Antibody Fv design against a bacterial plasmid stabilization protein

Target sequence: MEIFQTADFTKQLRKFPKDSLRLYMVQEKRFRENLRDPRLHMKKLQGLDGVYSFRVTRLYRVLFYFQSSDAVVFFAIGHRKDVYR

Starting Fv, numbered sequentially along each chain: VH: QITLKESGPTLVKPTQTLTLTCTVSGFSLRSSLVNWIRQPPGKALEWLGVIIFGILALYNAAFMSRLTITKDNSKNQVVLTMNNMDPVDTATYYCARISLNDDQTDLAYWGQGTLVTVSS VL: DIQMTQSPSSLSASVGDRVTITCKASQDKPLMLAWYQQKPGKAPKLLIYDIHKRFTGVPDRFSGSGYGTDFTFTISSLQPEDIATYFCQQRNYMKRTFGQGTKLEIK

Every structure and every change in binding described here was predicted, and none was measured.

1. Heavy-chain T105S, in CDR-H3, was predicted to bind worse than the starting Fv, which remained the parent sequence. The swap kept the hydroxyl and removed a methyl group. Neither Fv could be placed reliably on the target, so no contact could explain the difference.

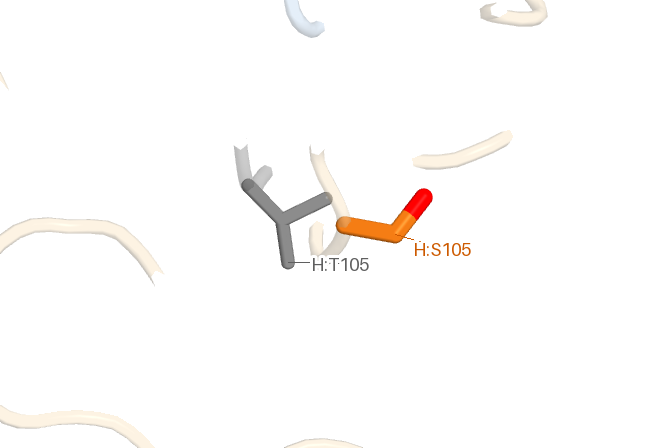
Heavy-chain T105S, with the old side chain gray and the new one orange; target residues, blue when shown, are too distant to appear here. Throughout, dashed lines are the polar contacts of just the one model drawn; the text counts only contacts that most of the models share.

2. Heavy-chain R30L in CDR-H1 and F53Y in CDR-H2 together underperformed in silico. One swap removed a positive charge and the other added a hydroxyl to an aromatic ring. The binding mode stayed uncertain, and their effects could not be separated.

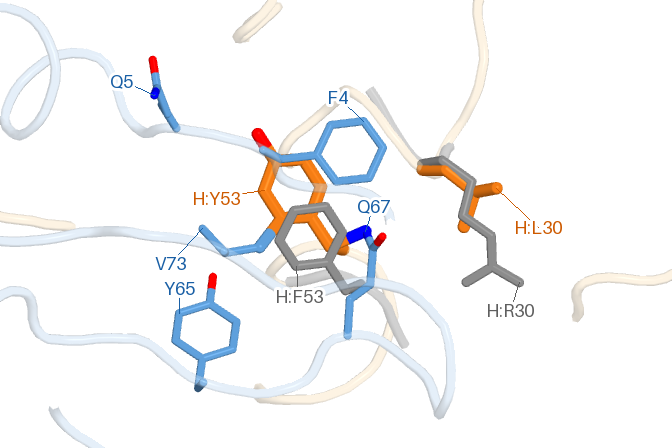
Heavy-chain R30L and F53Y, with target F4, Q5, Y65, Q67 and V73.

3. Heavy-chain F53V was predicted to be damaging. A small branched side chain replaced the ring, but without a dependable model of the complex, the decline could not be traced to a contact.

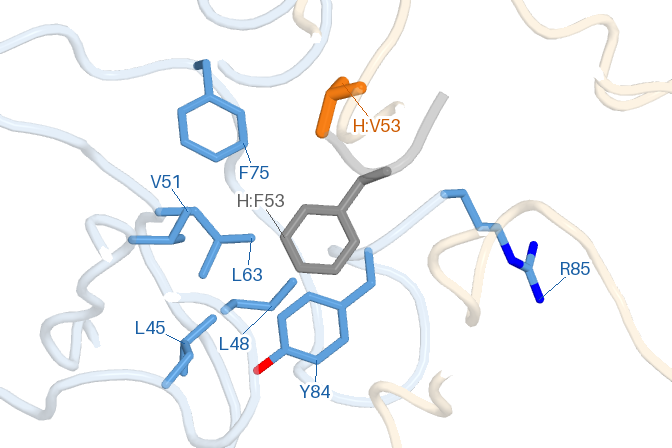
Heavy-chain F53V, with target residues including L45, L48, F75 and Y84.

4. The mutant carrying heavy-chain L58Y in CDR-H2 and I98Y in CDR-H3 was predicted to bind worse. Exchanging two aliphatic side chains for larger, more polar rings left the Fv's position on the target unresolved.

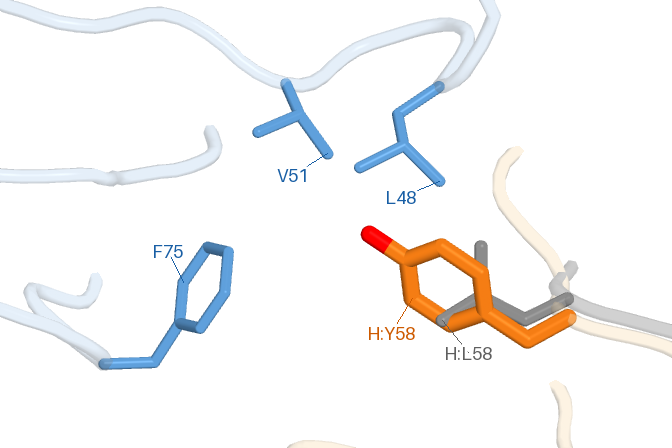
Heavy-chain L58Y, with target L48, V51 and F75.

5. Heavy-chain S99D and N101D were predicted to destabilize the complex. They added two negative charges to a CDR-H3 already rich in aspartate, though the placement was too uncertain to show whether charge was the cause.

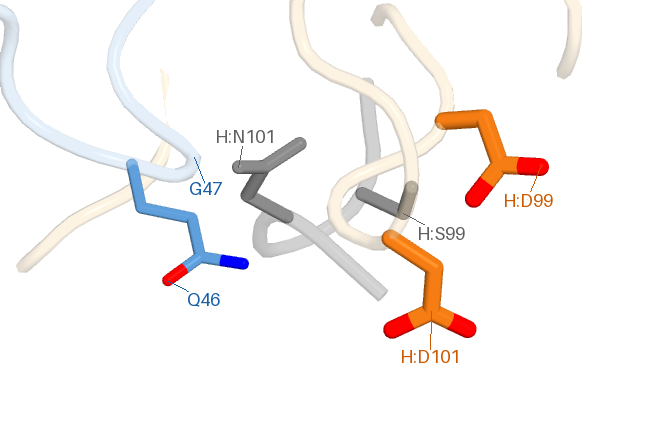
Heavy-chain S99D and N101D, with target Q46 and G47.

6. With heavy-chain R30K and L56Y, the Fv underperformed in silico. The first swap preserved the charge in CDR-H1, while the second added a ring to CDR-H2. No trustworthy interface emerged to explain the result.

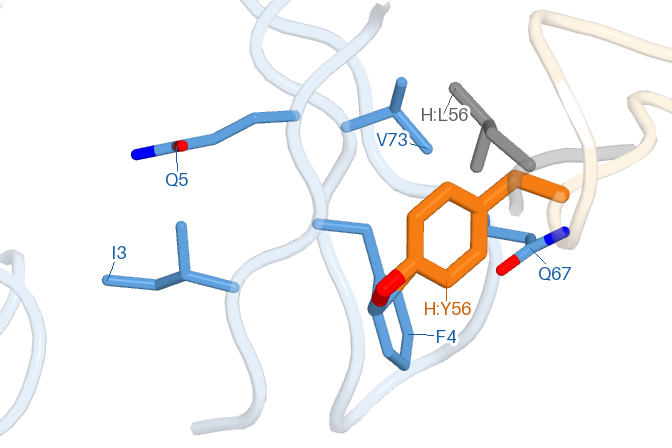
Heavy-chain L56Y, with target I3, F4, Q5, Q67 and V73.

7. Light-chain Y93H, in CDR-L3, was predicted to bind worse. The smaller, more polar ring gave no settled binding mode, and the starting Fv was still the parent sequence.

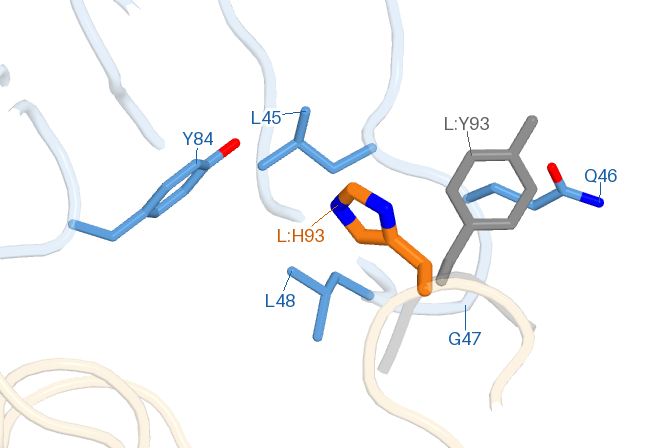
Light-chain Y93H, with target L45, Q46, G47, L48 and Y84.

8. Heavy-chain G54Y, in CDR-H2, was predicted to bind far better and became the parent sequence. The Fv now took a well-defined position, with Y54 lying against R85, the target's last residue, and forming a backbone-to-backbone hydrogen bond with it. Glycine has the backbone groups for such a bond too, so the benefit probably came from the ring's added contact surface, or from a less flexible loop that held the backbone in place.

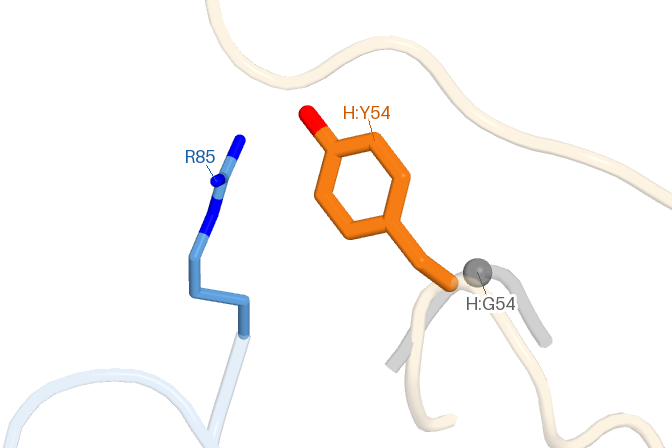
Heavy-chain G54Y, with target R85.

9. Heavy-chain L56V was predicted to destabilize the complex severely. In the parent sequence, L56 rested on target Y65 and F75, two aromatic residues in strands. With valine, the Fv could no longer be placed reliably. Valine is also hydrophobic, but it is shorter and branches nearer the backbone, which suggested that reach and shape mattered here.

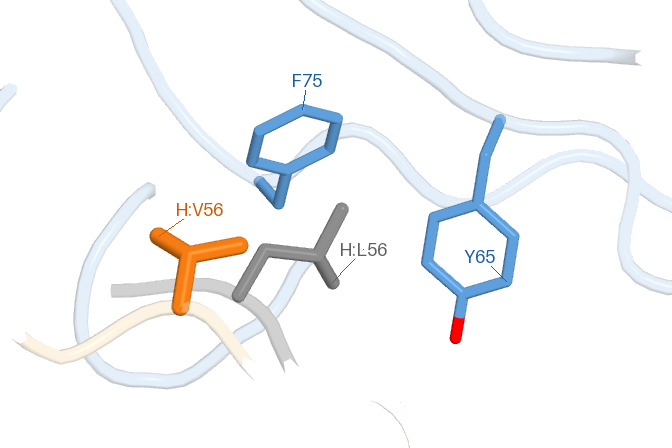
Heavy-chain L56V, with target Y65 and F75.

10. Heavy-chain L100F, in CDR-H3, underperformed the parent sequence in silico. Leucine had fitted against G47 and L48 in a target loop, whereas phenylalanine made no lasting contact and the Fv shifted. Heavy-chain I52 moved from target L48 to Y65 and F75, heavy-chain L33 picked up target D49, and heavy-chain F53 lost target L45 and L48. The ring may have been too bulky for leucine's place, disturbing the packing of neighboring loops.

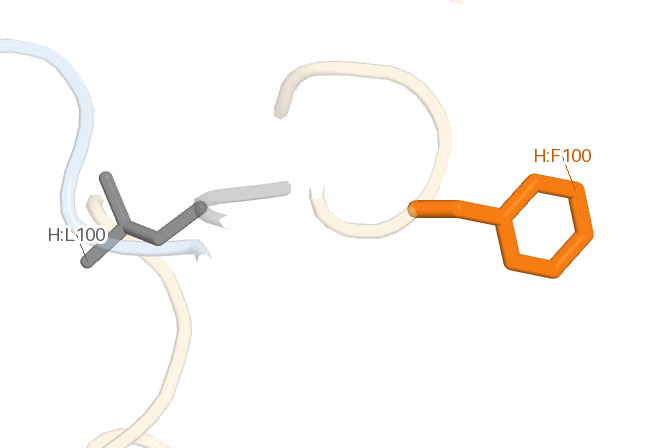
Heavy-chain L100F, with no target residue near enough to be drawn.

11. Heavy-chain F53L was predicted to be highly damaging. F53 had nestled among target L45, L48, L63, F75, Y84 and R85, and the leucine mutant had no dependable binding mode. This largely hydrophobic cluster appeared to need more than a nonpolar side chain, most likely the size and flat face of the ring.

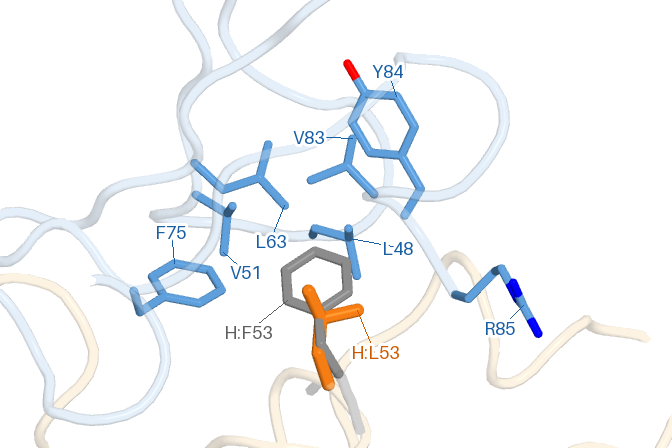
Heavy-chain F53L, with target residues including L48, L63, F75 and Y84.

12. Heavy-chain L58F and light-chain M94Q together outperformed the parent sequence in silico, and both were carried forward alongside heavy-chain G54Y. Heavy-chain F58 kept leucine's contact with target Y65, now ring against ring. In CDR-L3, M94 had lain against target L48, D49 and V51, while Q94 instead formed a hydrogen bond to the D49 backbone. Light-chain Y93 also gained contact with target D49. Either the aromatic pairing or a polar partner for the loop backbone could have helped, but neither swap was tested alone.

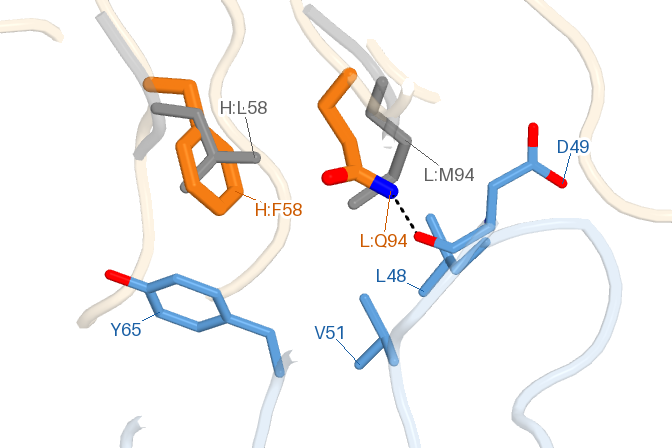
Heavy-chain L58F and light-chain M94Q, with target L48, D49, V51 and Y65.

13. Heavy-chain F53V, this time in the new parent sequence, was predicted to bind far worse. The ring had touched target L45, L48, F75, Y84 and R85, and with valine the complex lost its defined arrangement. Leucine had done the same, strengthening the inference that smaller aliphatic side chains could not fill this site.

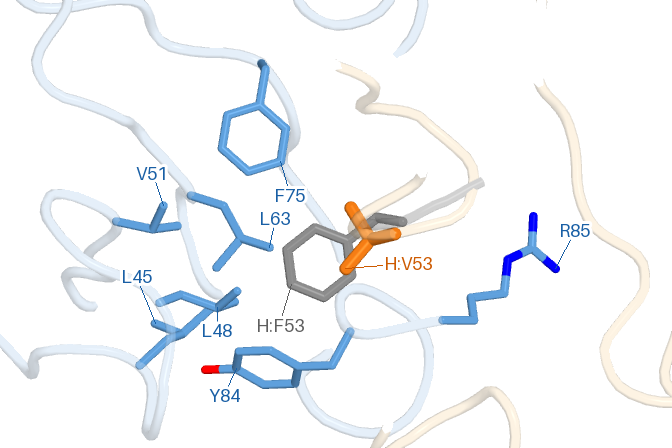
Heavy-chain F53V, with target residues including L45, L48, F75, Y84 and R85.

14. Light-chain Y93N was predicted to destabilize the complex. Tyrosine had covered target D49 and G50, but asparagine only grazed these and F66. A new backbone hydrogen bond between heavy-chain L100 and target Q46, and new contact between light-chain Q94 and target L48, did not make up the difference. Because glycine leaves the target's backbone exposed, a broad ring probably suited this surface better than a short amide.

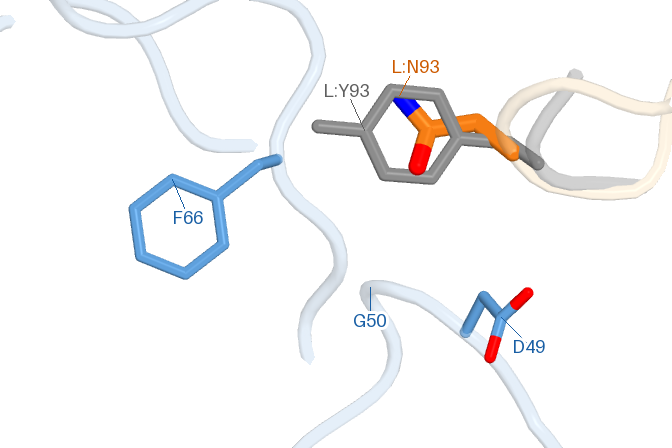
Light-chain Y93N, with target D49, G50 and F66.

15. Heavy-chain L56F and L100I, in combination, underperformed by a wide margin in silico. F56 still met target Y65 and F75, but I100 merely brushed target Q46, G47 and L48, where leucine had sat against the last two. Heavy-chain I55 also lost target F75 and A76, while heavy-chain F58 gained target V51. The larger residue at 56 may have displaced its neighbor, and isoleucine's branching may have fitted the loop poorly, but the blame could not be assigned to either swap.

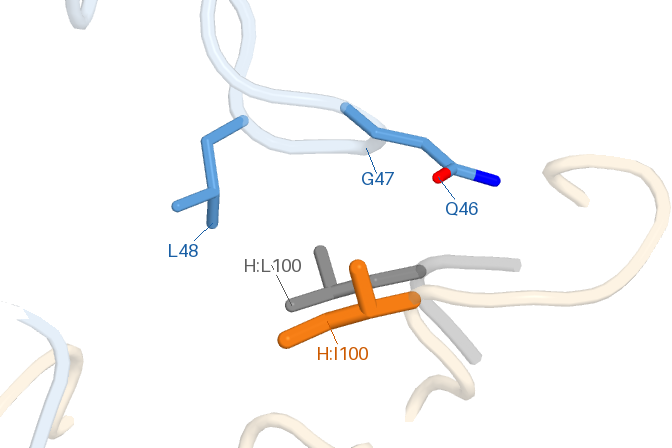
Heavy-chain L100I, with target Q46, G47 and L48.

16. Heavy-chain D102S and T105S were predicted to be tolerated, with little change either way, and were not kept. Neither CDR-H3 position held a consistent target contact before or after, which plausibly explained the indifference. T105S had been unfavorable in the starting Fv, however, so its effect may have depended on the surrounding sequence.

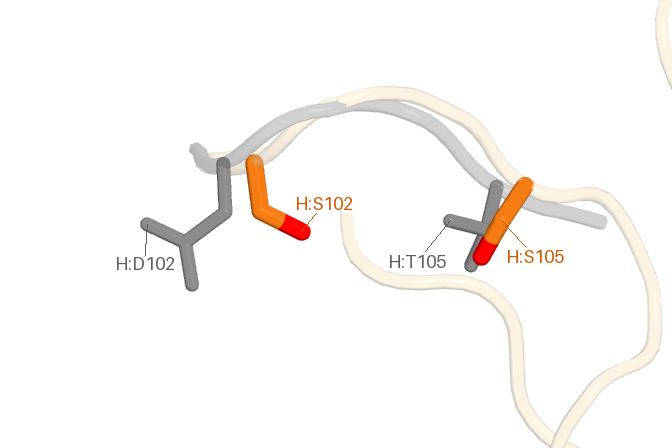
Heavy-chain D102S and T105S, with no target residue near enough to be drawn.

17. The light-chain M32E and Y93N mutant was predicted to bind worse. Position 32, in CDR-L1, made no persistent target contact as either residue. N93 retained target G50 but lost D49, while light-chain Q94 again gained target L48. Since Y93N had underperformed alone, losing the ring was a likely contributor, and the effect of the added charge remained unknown.

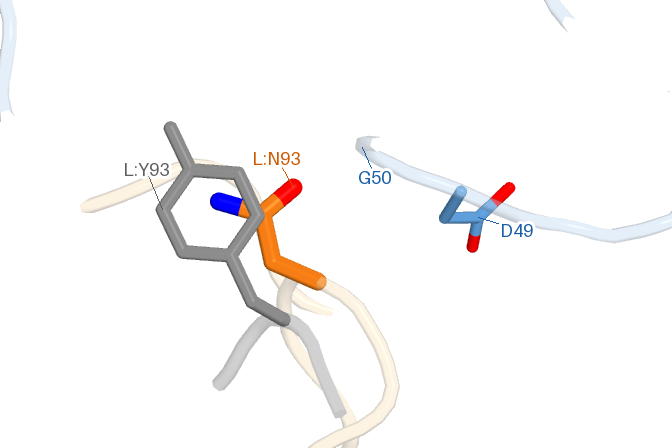
Light-chain Y93N, with target D49 and G50.

18. Heavy-chain D102S alone roughly matched the parent sequence in silico and was not adopted. Aspartate had no regular partner on the target, and serine only skimmed target Q46. The negative charge at this position appeared to matter little.

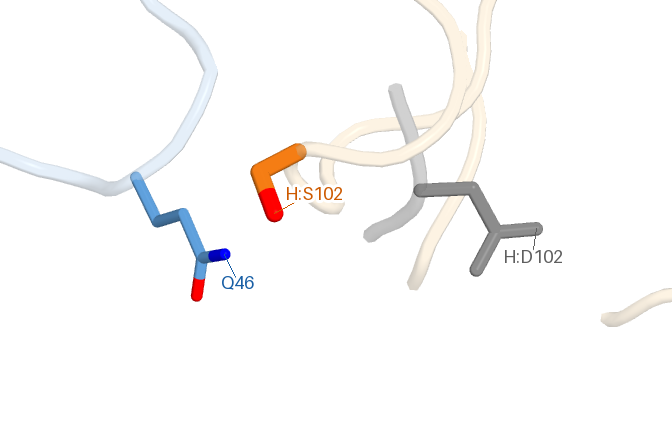
Heavy-chain D102S, with target Q46.

The best design carried heavy-chain G54Y and L58F with light-chain M94Q. It was predicted to bind far better than the starting Fv, and its interface was modelled with confidence.

Final Fv: VH: QITLKESGPTLVKPTQTLTLTCTVSGFSLRSSLVNWIRQPPGKALEWLGVIIFYILAFYNAAFMSRLTITKDNSKNQVVLTMNNMDPVDTATYYCARISLNDDQTDLAYWGQGTLVTVSS VL: DIQMTQSPSSLSASVGDRVTITCKASQDKPLMLAWYQQKPGKAPKLLIYDIHKRFTGVPDRFSGSGYGTDFTFTISSLQPEDIATYFCQQRNYQKRTFGQGTKLEIK

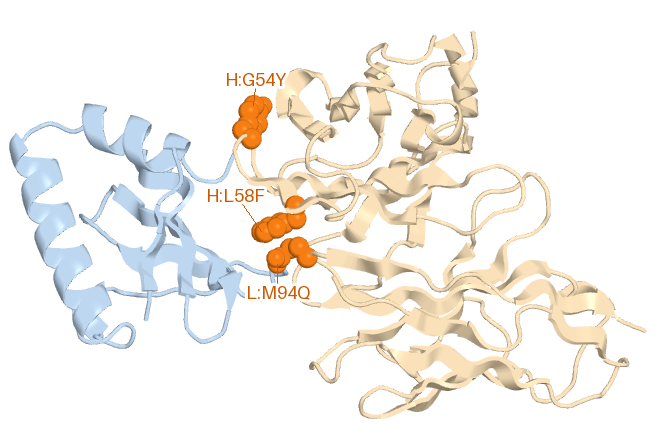
The final complex, with the target pale blue, the Fv pale orange, and the side chains from heavy-chain G54Y and L58F and light-chain M94Q as orange spheres.

For this target, the predictions favored a hydrophobic, ring-rich heavy-chain CDR-H2 at the center of the interface. The strongest evidence supported phenylalanine at 53 among target L45, L48, F75, Y84 and R85, tyrosine at 54 against target R85, and leucine at 56 across target Y65 and F75. Heavy-chain F58 added a ring beside target Y65, although its benefit was seen only together with light-chain M94Q. Heavy-chain I55 met target D8, F75 and A76, and heavy-chain L33 and I52 met target L48, but these three positions were never varied.

Along the target loop from G47 to G50, the predictions favored leucine at heavy-chain 100 and tyrosine at light-chain 93, with polar partners around target D49. Light-chain Q94 hydrogen-bonded to that residue's backbone and light-chain R91 formed a salt bridge with its side chain. R91 was untested, as was heavy-chain Q104, which lay against target G47.

The predictions disfavored smaller aliphatic residues at heavy-chain 53 and 56, a bulky ring at heavy-chain 100, a short amide at light-chain 93, and heavy-chain L56F combined with L100I. Removing the charge at heavy-chain 102 offered no clear gain. At the central positions, hydrophobicity alone appeared insufficient: even swaps that looked conservative were predicted to weaken binding when they altered a side chain's length or shape.